Target, a C-type cytochrome from a Carboxylicivirga species (possibly one domain of the protein): MLMLSIVLMSFTQEKKPWDIPAKYKAMTNPQSADDADMIKIGKMNYSRHCKSCHGNIGQGNGPKARSIDADLGDFTTAEFQAQKDGVIYYQSFIGRDEMPNFEKKIPDDEDRWAIVTYMRTLKK

Starting minibinder, 88 residues: MTERERAIKKAEKLNRLFYYMYLDIVDKQEKTKGQGDPKLFEIIDLMVDYEIGFLEVMLRLVPNNEGFKRLYERFQKLKAKWEAVKAQ

Folding the sequences together gives this model.
């Protein structure tokens, strides 16, 4: 019974950490965190590209969330918000298997950073 | 940064905001499938044409500004999208 519980816990804990290249970890958001215009641009881009899966305020509860076989996370948490700008950028726009690459859909880097600026406002 | 450079940067930022505002409005009108307000159609026409005219002027003043070049291309595409929405 104890051995079976350990195996089951191993299965449920097989979510892999993000492997983020050093160049993205070093990136910082060039926009001011309180730039109201960039926050609005970011919110509009978020609504266009992110909200259907991640939800109105980034809790991973959007209408398409149930059809996604991936950990959508929760942008409102202190854990998410403690991540560096470049980490959030990579996760959002470069992605991995279950989180698609958005570079083609959002080709302007200023718009990508505006989304990160907006996501920073979602903290509880 | 000079006052001129500051004003150009602010103009670029404001017109980027307007682009997304009008893109959102056009997308919402597309979803109405022709049941939109005709006065709103006229306003959208005027504002999109104004933005294109403004960007043409800005590109004569600062021809190598990549922000205005990209916005001009975006508003041209938005106008084409809007014409298609009006025709539905």
């Amino acid at each position: 019974m104890l051995m079976l519980s350990i195996v089951l816990m191993s299965f449920t804990q097989e979510k892999k950490p993000w492997d983020i290249p050093a160049k993205y970890k070093a990136m910082t958001n060039p926009q001011s965190a309180d730039d109201a215009d960039m926050i609005k641009i970011g919110k509009m881009n978020y609504s266009r590209h992110c909200k259907s899966c991640h939800g109105n305020i980034g809790q991973g509860n959007g209408p398409k969330a149930r059809s996604i076989d991936a950990d959508l996370g929760d942008f409102t948490t202190a854990e998410f918000q403690a991540q560096k700008d470049g980490v959030i950028y990579y996760q959002s726009f470069i992605g991995r298997d279950e989180m698609p690459n958005f570079e083609k859909k959002i080709p302007d880097d200023e718009d990508r950073w505006a989304i990160v600026t907006y996501m920073r406002t979602l903290k509880k | 940064m000079t006052e001129r450079e500051r004003a150009i940067k602010k103009a670029e930022k404001l017109n980027r905001l307007f682009y997304y505002m009008y893109l959102d409005i056009v997308d919402k009108q597309e979803k109405t499938k022709g049941q939109g307000d005709p006065k709103l159609f006229e306003i959208i026409d005027l504002m999109v044409d104004y933005e294109i005219g403004f960007l043409e002027v800005m590109l004569r003043l600062v021809p190598n500004n990549e922000g205005f070049k990209r916005l001009y291309e975006r508003f041209q595409k938005l106008k084409a999208k809007w014409e298609a929405v009006k025709a539905q």

The site comprised target residues D37, M38, K40, I41, M44, N45, R48, E110 and D111 in helices, and D35, P107 and D108 in loops. All structures and binding effects here were computed, not measured. The starting design could not be placed on the target with confidence.

## Mutant 1: G67K

With G67K included, the binder was predicted to outbind the starting design. The new lysine, in binder helix 3, formed a salt bridge with target E110. Glycine has no side chain to offer and tends to destabilize helices, so both the added charge and a steadier helix may have helped. This became the best design so far.

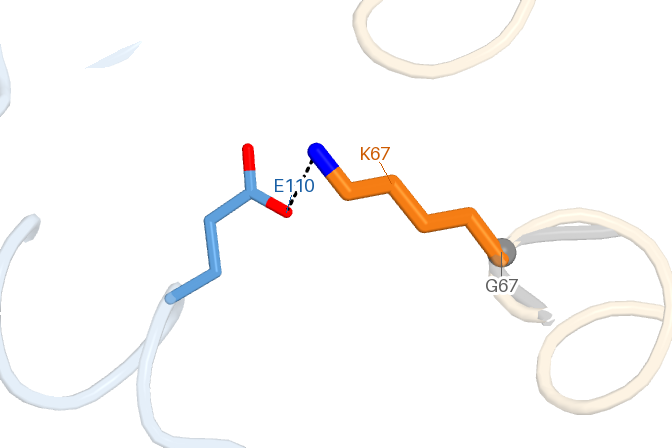
G67K and target E110, with the old side chain in gray, the new one in orange and target residues in blue. Here and below, any dashes link polar atoms that lie close in one sampled model; a bond that most other predictions lack is treated as absent in the text.

## Mutant 2: D49E+R70Y

D49E+R70Y was expected to improve binding. Binder position 49, in helix 2, made no lasting target contact with either residue. In helix 3, R70 had formed a salt bridge with target D108, and the tyrosine packed against that residue instead. Binder R74 also lost its bridges to target D108 and D111. The design thus improved despite giving up charge pairs, though neither mutation could be credited alone. Both were carried forward.

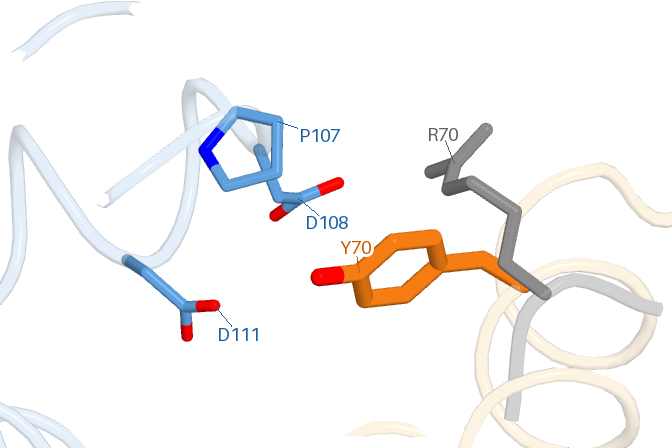
R70Y with target P107, D108 and D111.

## Mutant 3: L17D+L23E+D24W+K67N

The modelled grip of L17D+L23E+D24W+K67N was far looser than that of the best design so far, and no reliable pose remained. In binder helix 1, L17 had packed on target K40 and I41, L23 had packed on target R48, and D24 had paired with R48's charge. Binder K67 had bridged to target E110. Replacing greasy side chains with acids while removing charge partners probably cost too much at once. The mutant was dropped.

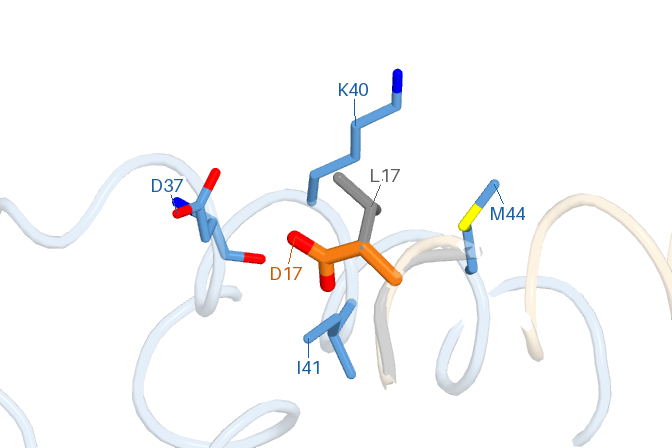
L17D, laid onto the earlier design's pose, with target D37, K40, I41 and M44.

## Mutant 4: I43E

Predicted affinity for I43E stayed about the same. Neither isoleucine nor glutamate at this position in binder helix 2 touched the target consistently, which probably explains why so sharp a chemical change mattered so little. I43 was retained.

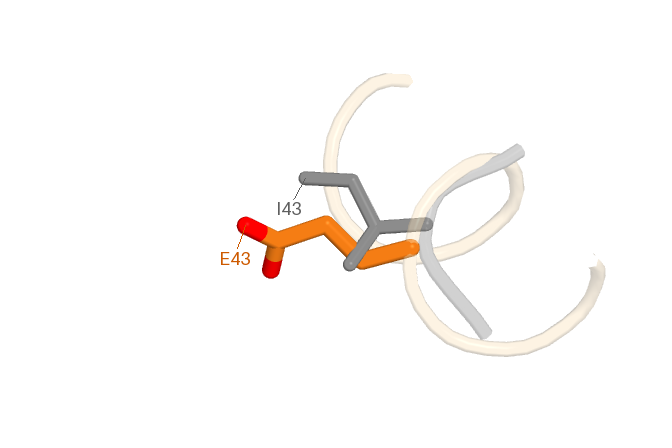
I43E, with no target residue close enough to be drawn.

## Mutant 5: L17M

Here was the picture for L17M: in the model, it bound about as well as the best design so far. Methionine preserved the leucine's packing on target K40 and I41 and also reached D37, while binder Y20 lost touch with target I41. The position appeared to accept another flexible hydrophobic side chain without gaining from it. L17 stayed.

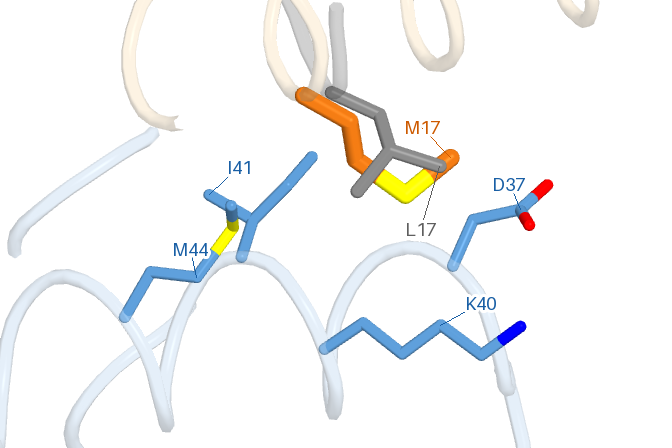
L17M with target D37, K40, I41 and M44.

## Mutant 6: L71F

With L71F included, the binder was predicted to outbind the best design so far. Neither residue at this helix 3 position made steady contact with the target, but binder K67 gained a salt bridge to target D108. The larger ring may have adjusted how helix 3 sat, acting indirectly through its neighbor. L71F was kept.

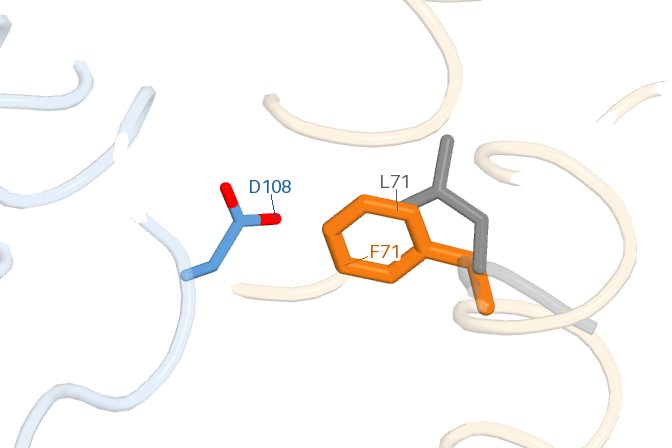
L71F with target D108.

## Mutant 7: I25K+T32N+E51N

I25K+T32N+E51N was expected to strengthen binding. Binder positions 25 and 32 lay in helix 1 and position 51 in helix 2, and none engaged the target steadily before or after. The contacts did not explain the gain. All three mutations entered the best design so far.

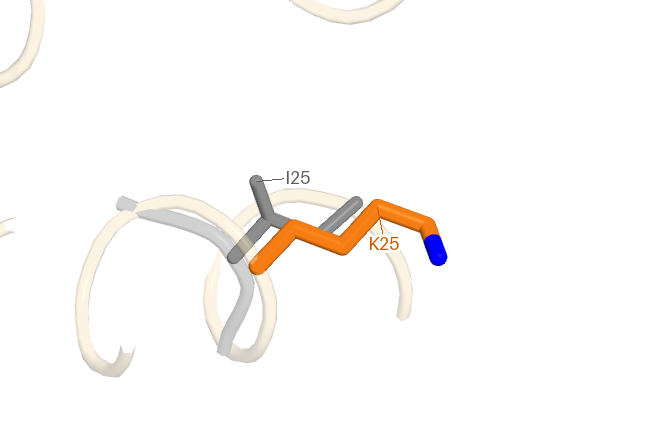
I25K, with no target residue near enough to be shown.

## Mutant 8: K13R+Y20Q+K67G

The computed hold of K13R+Y20Q+K67G on the target was much looser than before, and the model no longer settled on a pose. In helix 1, binder K13 had bridged to target D35 and packed on D37 and M38. Binder Y20 had lain against target I41, M44, N45 and D111, hydrogen bonding to the last, and binder K67 had bridged to target D108 and E110.

Arginine preserved the charge at 13, but glutamine lacked the ring and glycine undid the first mutation. Those two were the likelier causes, although this mutant could not separate them. None was kept.

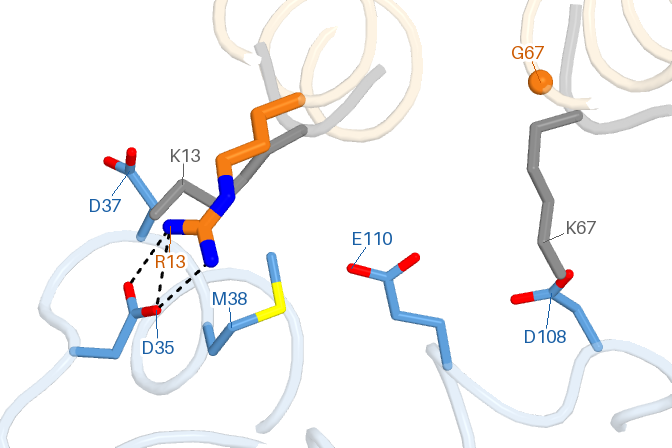
K13R and K67G with target D35, D37, M38, D108 and E110.

## Mutant 9: Y20M

Predicted affinity for Y20M went down sharply. Of the tyrosine's partners on the target, methionine retained only M44, losing I41, N45 and the hydrogen bond to D111. A new salt bridge from binder K10 to target D37 did not compensate. This single mutation suggested that the site needed the broad ring, its hydroxyl or both. Y20 stayed.

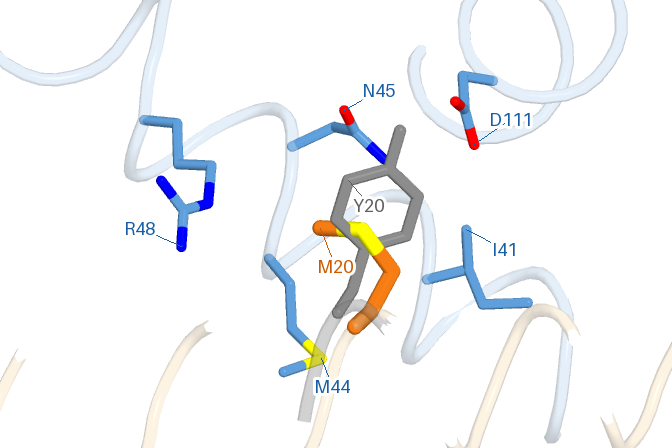
Y20M with target I41, M44, N45, R48 and D111.

## Mutant 10: R16D+Y20W+L23F+Y70F

For R16D+Y20W+L23F+Y70F, the prediction was far worse binding, with no dependable pose. Binder R16, in helix 1, had packed on target I41 and E110 and formed salt bridges with D108, E110 and D111. An aspartate there would probably be repelled by that acidic cluster.

The other mutations enlarged binder Y20, put a ring in place of L23 beside target R48, and removed the hydroxyl from Y70, which had rested on target P107 and D108. Their separate effects were unknown, and the mutant was set aside.

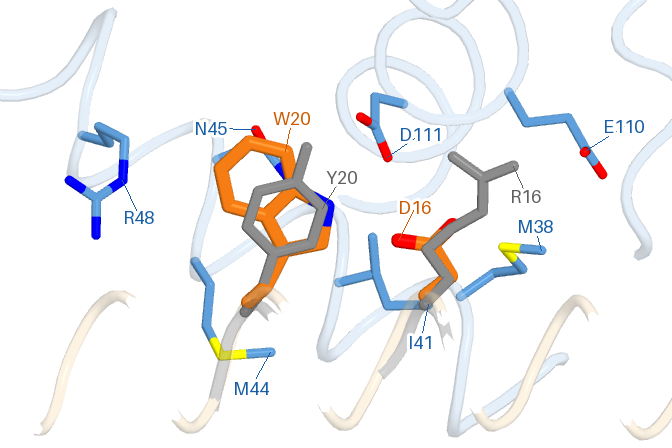
Y20W and R16D, laid onto the earlier design's pose, with target M38, I41, M44, N45, R48, E110 and D111.

## Mutant 11: R16K+Y70F

With R16K+Y70F included, the binder was predicted to fall far short of the best design so far. The lysine still bridged to target D108, E110 and D111 and touched I41, though its packing shifted from E110 to D111. The phenylalanine kept target P107 but lost D108.

These modest contact changes did not readily account for so large a drop. Arginine's flat, hydrogen-bonding head or tyrosine's hydroxyl may have mattered, and both original residues were retained.

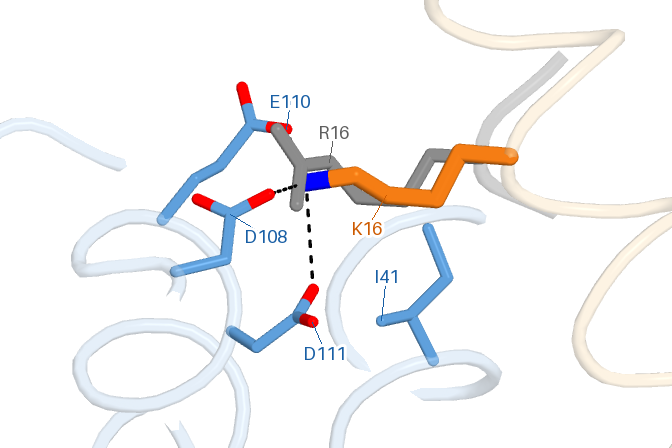
R16K with target I41, D108, E110 and D111.

## Mutant 12: D24Y+K67R+Y70N

D24Y+K67R+Y70N was expected to weaken binding greatly. Tyrosine at binder position 24 gave up the salt bridge to target R48 and found no steady replacement. Arginine at 67 held target E110 but not D108, and the small asparagine at 70 only grazed D108, leaving P107. Binder R74 regained its bridges to target D108 and D111, to little avail. Losses on both helices may have added up, and the mutant was discarded.

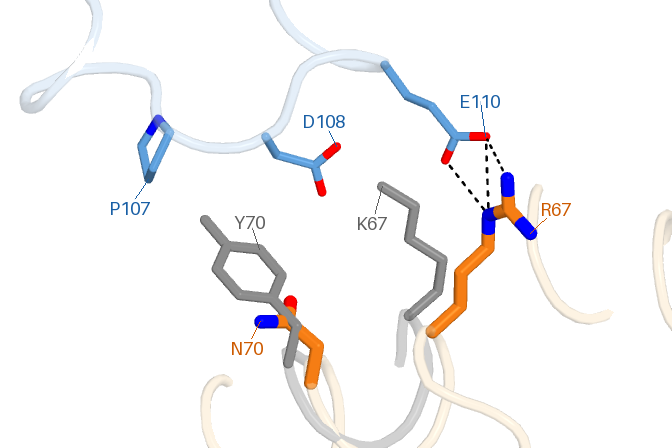
K67R and Y70N with target P107, D108 and E110.

## Mutant 13: Q76K

The modelled grip of Q76K was neither appreciably tighter nor looser than before. This position in binder helix 3 had no stable target contact as glutamine or lysine, so the extra positive charge apparently found no partner. Q76 stayed.

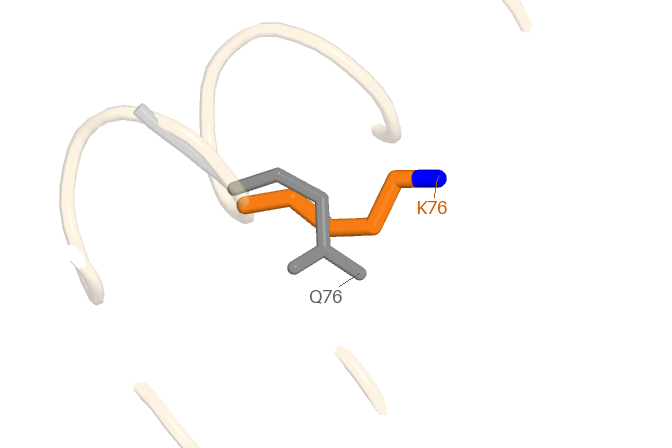
Q76K, with no target residue within drawing range.

## Mutant 14: Y20L

Predicted affinity for Y20L fell steeply. Leucine packed on target I41, M44 and N45, more than methionine had managed, but could not hydrogen bond to D111. Binder K67 also lost its bridge to target D108, while binder K10 gained one to D37. Both aliphatic replacements had lost D111, suggesting that hydrophobic packing alone was not enough here. The tyrosine was kept.

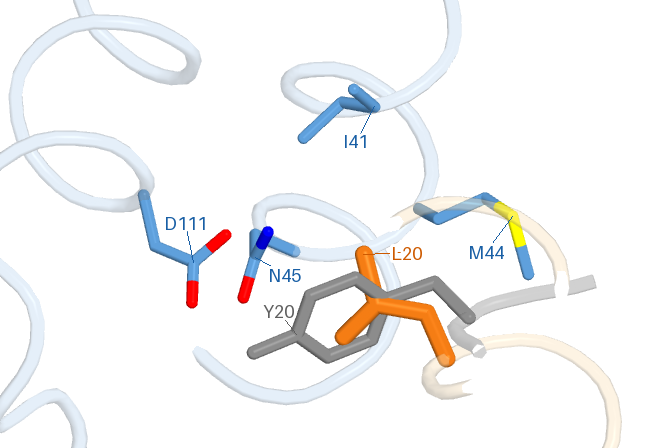
Y20L with target I41, M44, N45 and D111.

## Mutant 15: K67N+R74L

As for K67N+R74L, it was computed to bind about the same as the best design so far. Asparagine at binder position 67 gave up the bridges to target D108 and E110, while position 74, also in helix 3, had no steady contact either way. Either the lysine's charge was dispensable by this stage, or R74L offset its loss. The pair was not adopted.

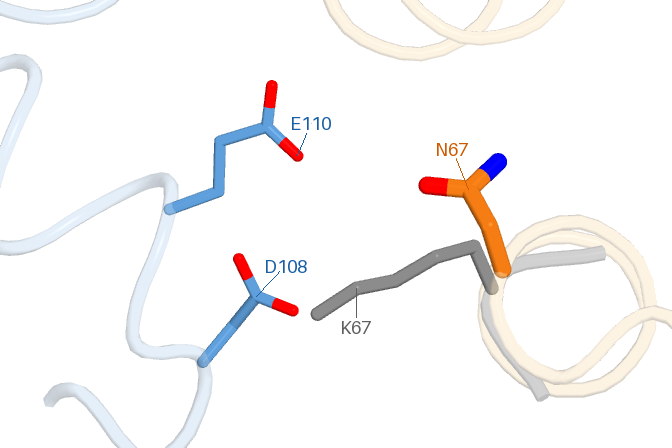
K67N with target D108 and E110.

## Mutant 16: M21L+V48I+N65D+R74L

With M21L+V48I+N65D+R74L included, the binder was predicted to outbind the best design so far. Leucine at 21, in helix 1, packed on target M44 as methionine had. Binder positions 48 in helix 2, 65 in a loop and 74 in helix 3 remained without steady target contacts. Elsewhere, binder K13 gained packing on target D35, and binder K67 on target E110. A slightly better seating was plausible, but no single mutation could be credited. All four were carried forward.

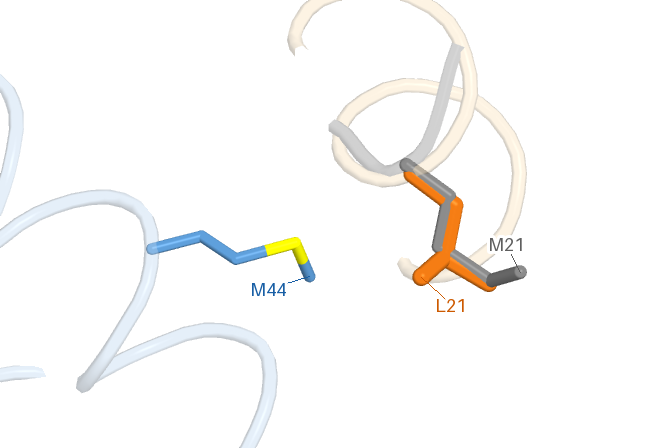
M21L with target M44.

## Mutant 17: R16Q

R16Q was expected to weaken binding severely, and the binder could no longer be placed with confidence. Glutamine is shorter than arginine and neutral, so it could not reproduce the salt bridges to target D108, E110 and D111. As a lone mutation, it pointed to R16 as an anchor in the model. It was not kept.

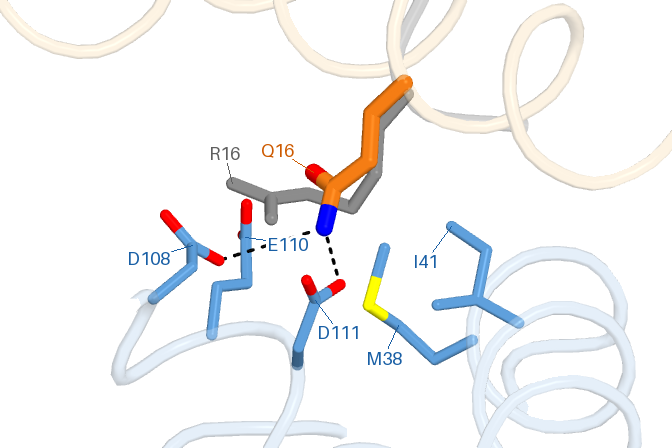
R16Q with target M38, I41, D108, E110 and D111.

## The overall best design

Mutant 16 was the best overall, with a confidently modelled interface and far better predicted binding than the start. It carried M21L+I25K+T32N+V48I+D49E+E51N+N65D+G67K+R70Y+L71F+R74L.

Final sequence: MTERERAIKKAEKLNRLFYYLYLDKVDKQEKNKGQGDPKLFEIIDLMIEYNIGFLEVMLRLVPNDEKFKYFYELFQKLKAKWEAVKAQ

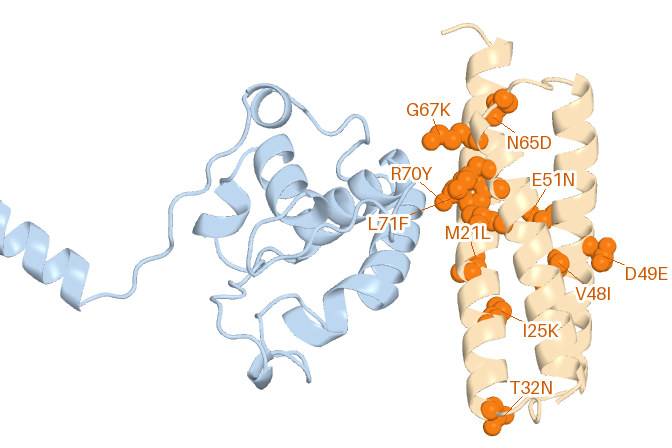
The final complex, with the target in pale blue, the binder in pale orange and side chains that differ from the start as orange spheres.

## What the target wanted

The predictions favored an interface carried by binder helix 1. The clearest needs were arginine at 16, facing target D108, E110 and D111, and tyrosine at 20, covering target I41, M44 and N45 while hydrogen bonding to D111.

Around them, binder K13 paired with target D35, and binder D24 and D27 with target R48. Hydrophobic residues at binder positions 17, 21 and 23 packed on target I41, M44 and R48 respectively, with leucine or methionine acceptable at 17. On helix 3, the models favored lysine over glycine at 67, though its salt bridges may not have been essential. They also favored phenylalanine at 71 and, without an isolating test, tyrosine at 70 against target D108.

The predictions argued most clearly against neutralizing R16 or making Y20 aliphatic. Mutants that put an acid at binder position 16 or 17, or replaced D24 or Y70, also fared badly, but always alongside other changes.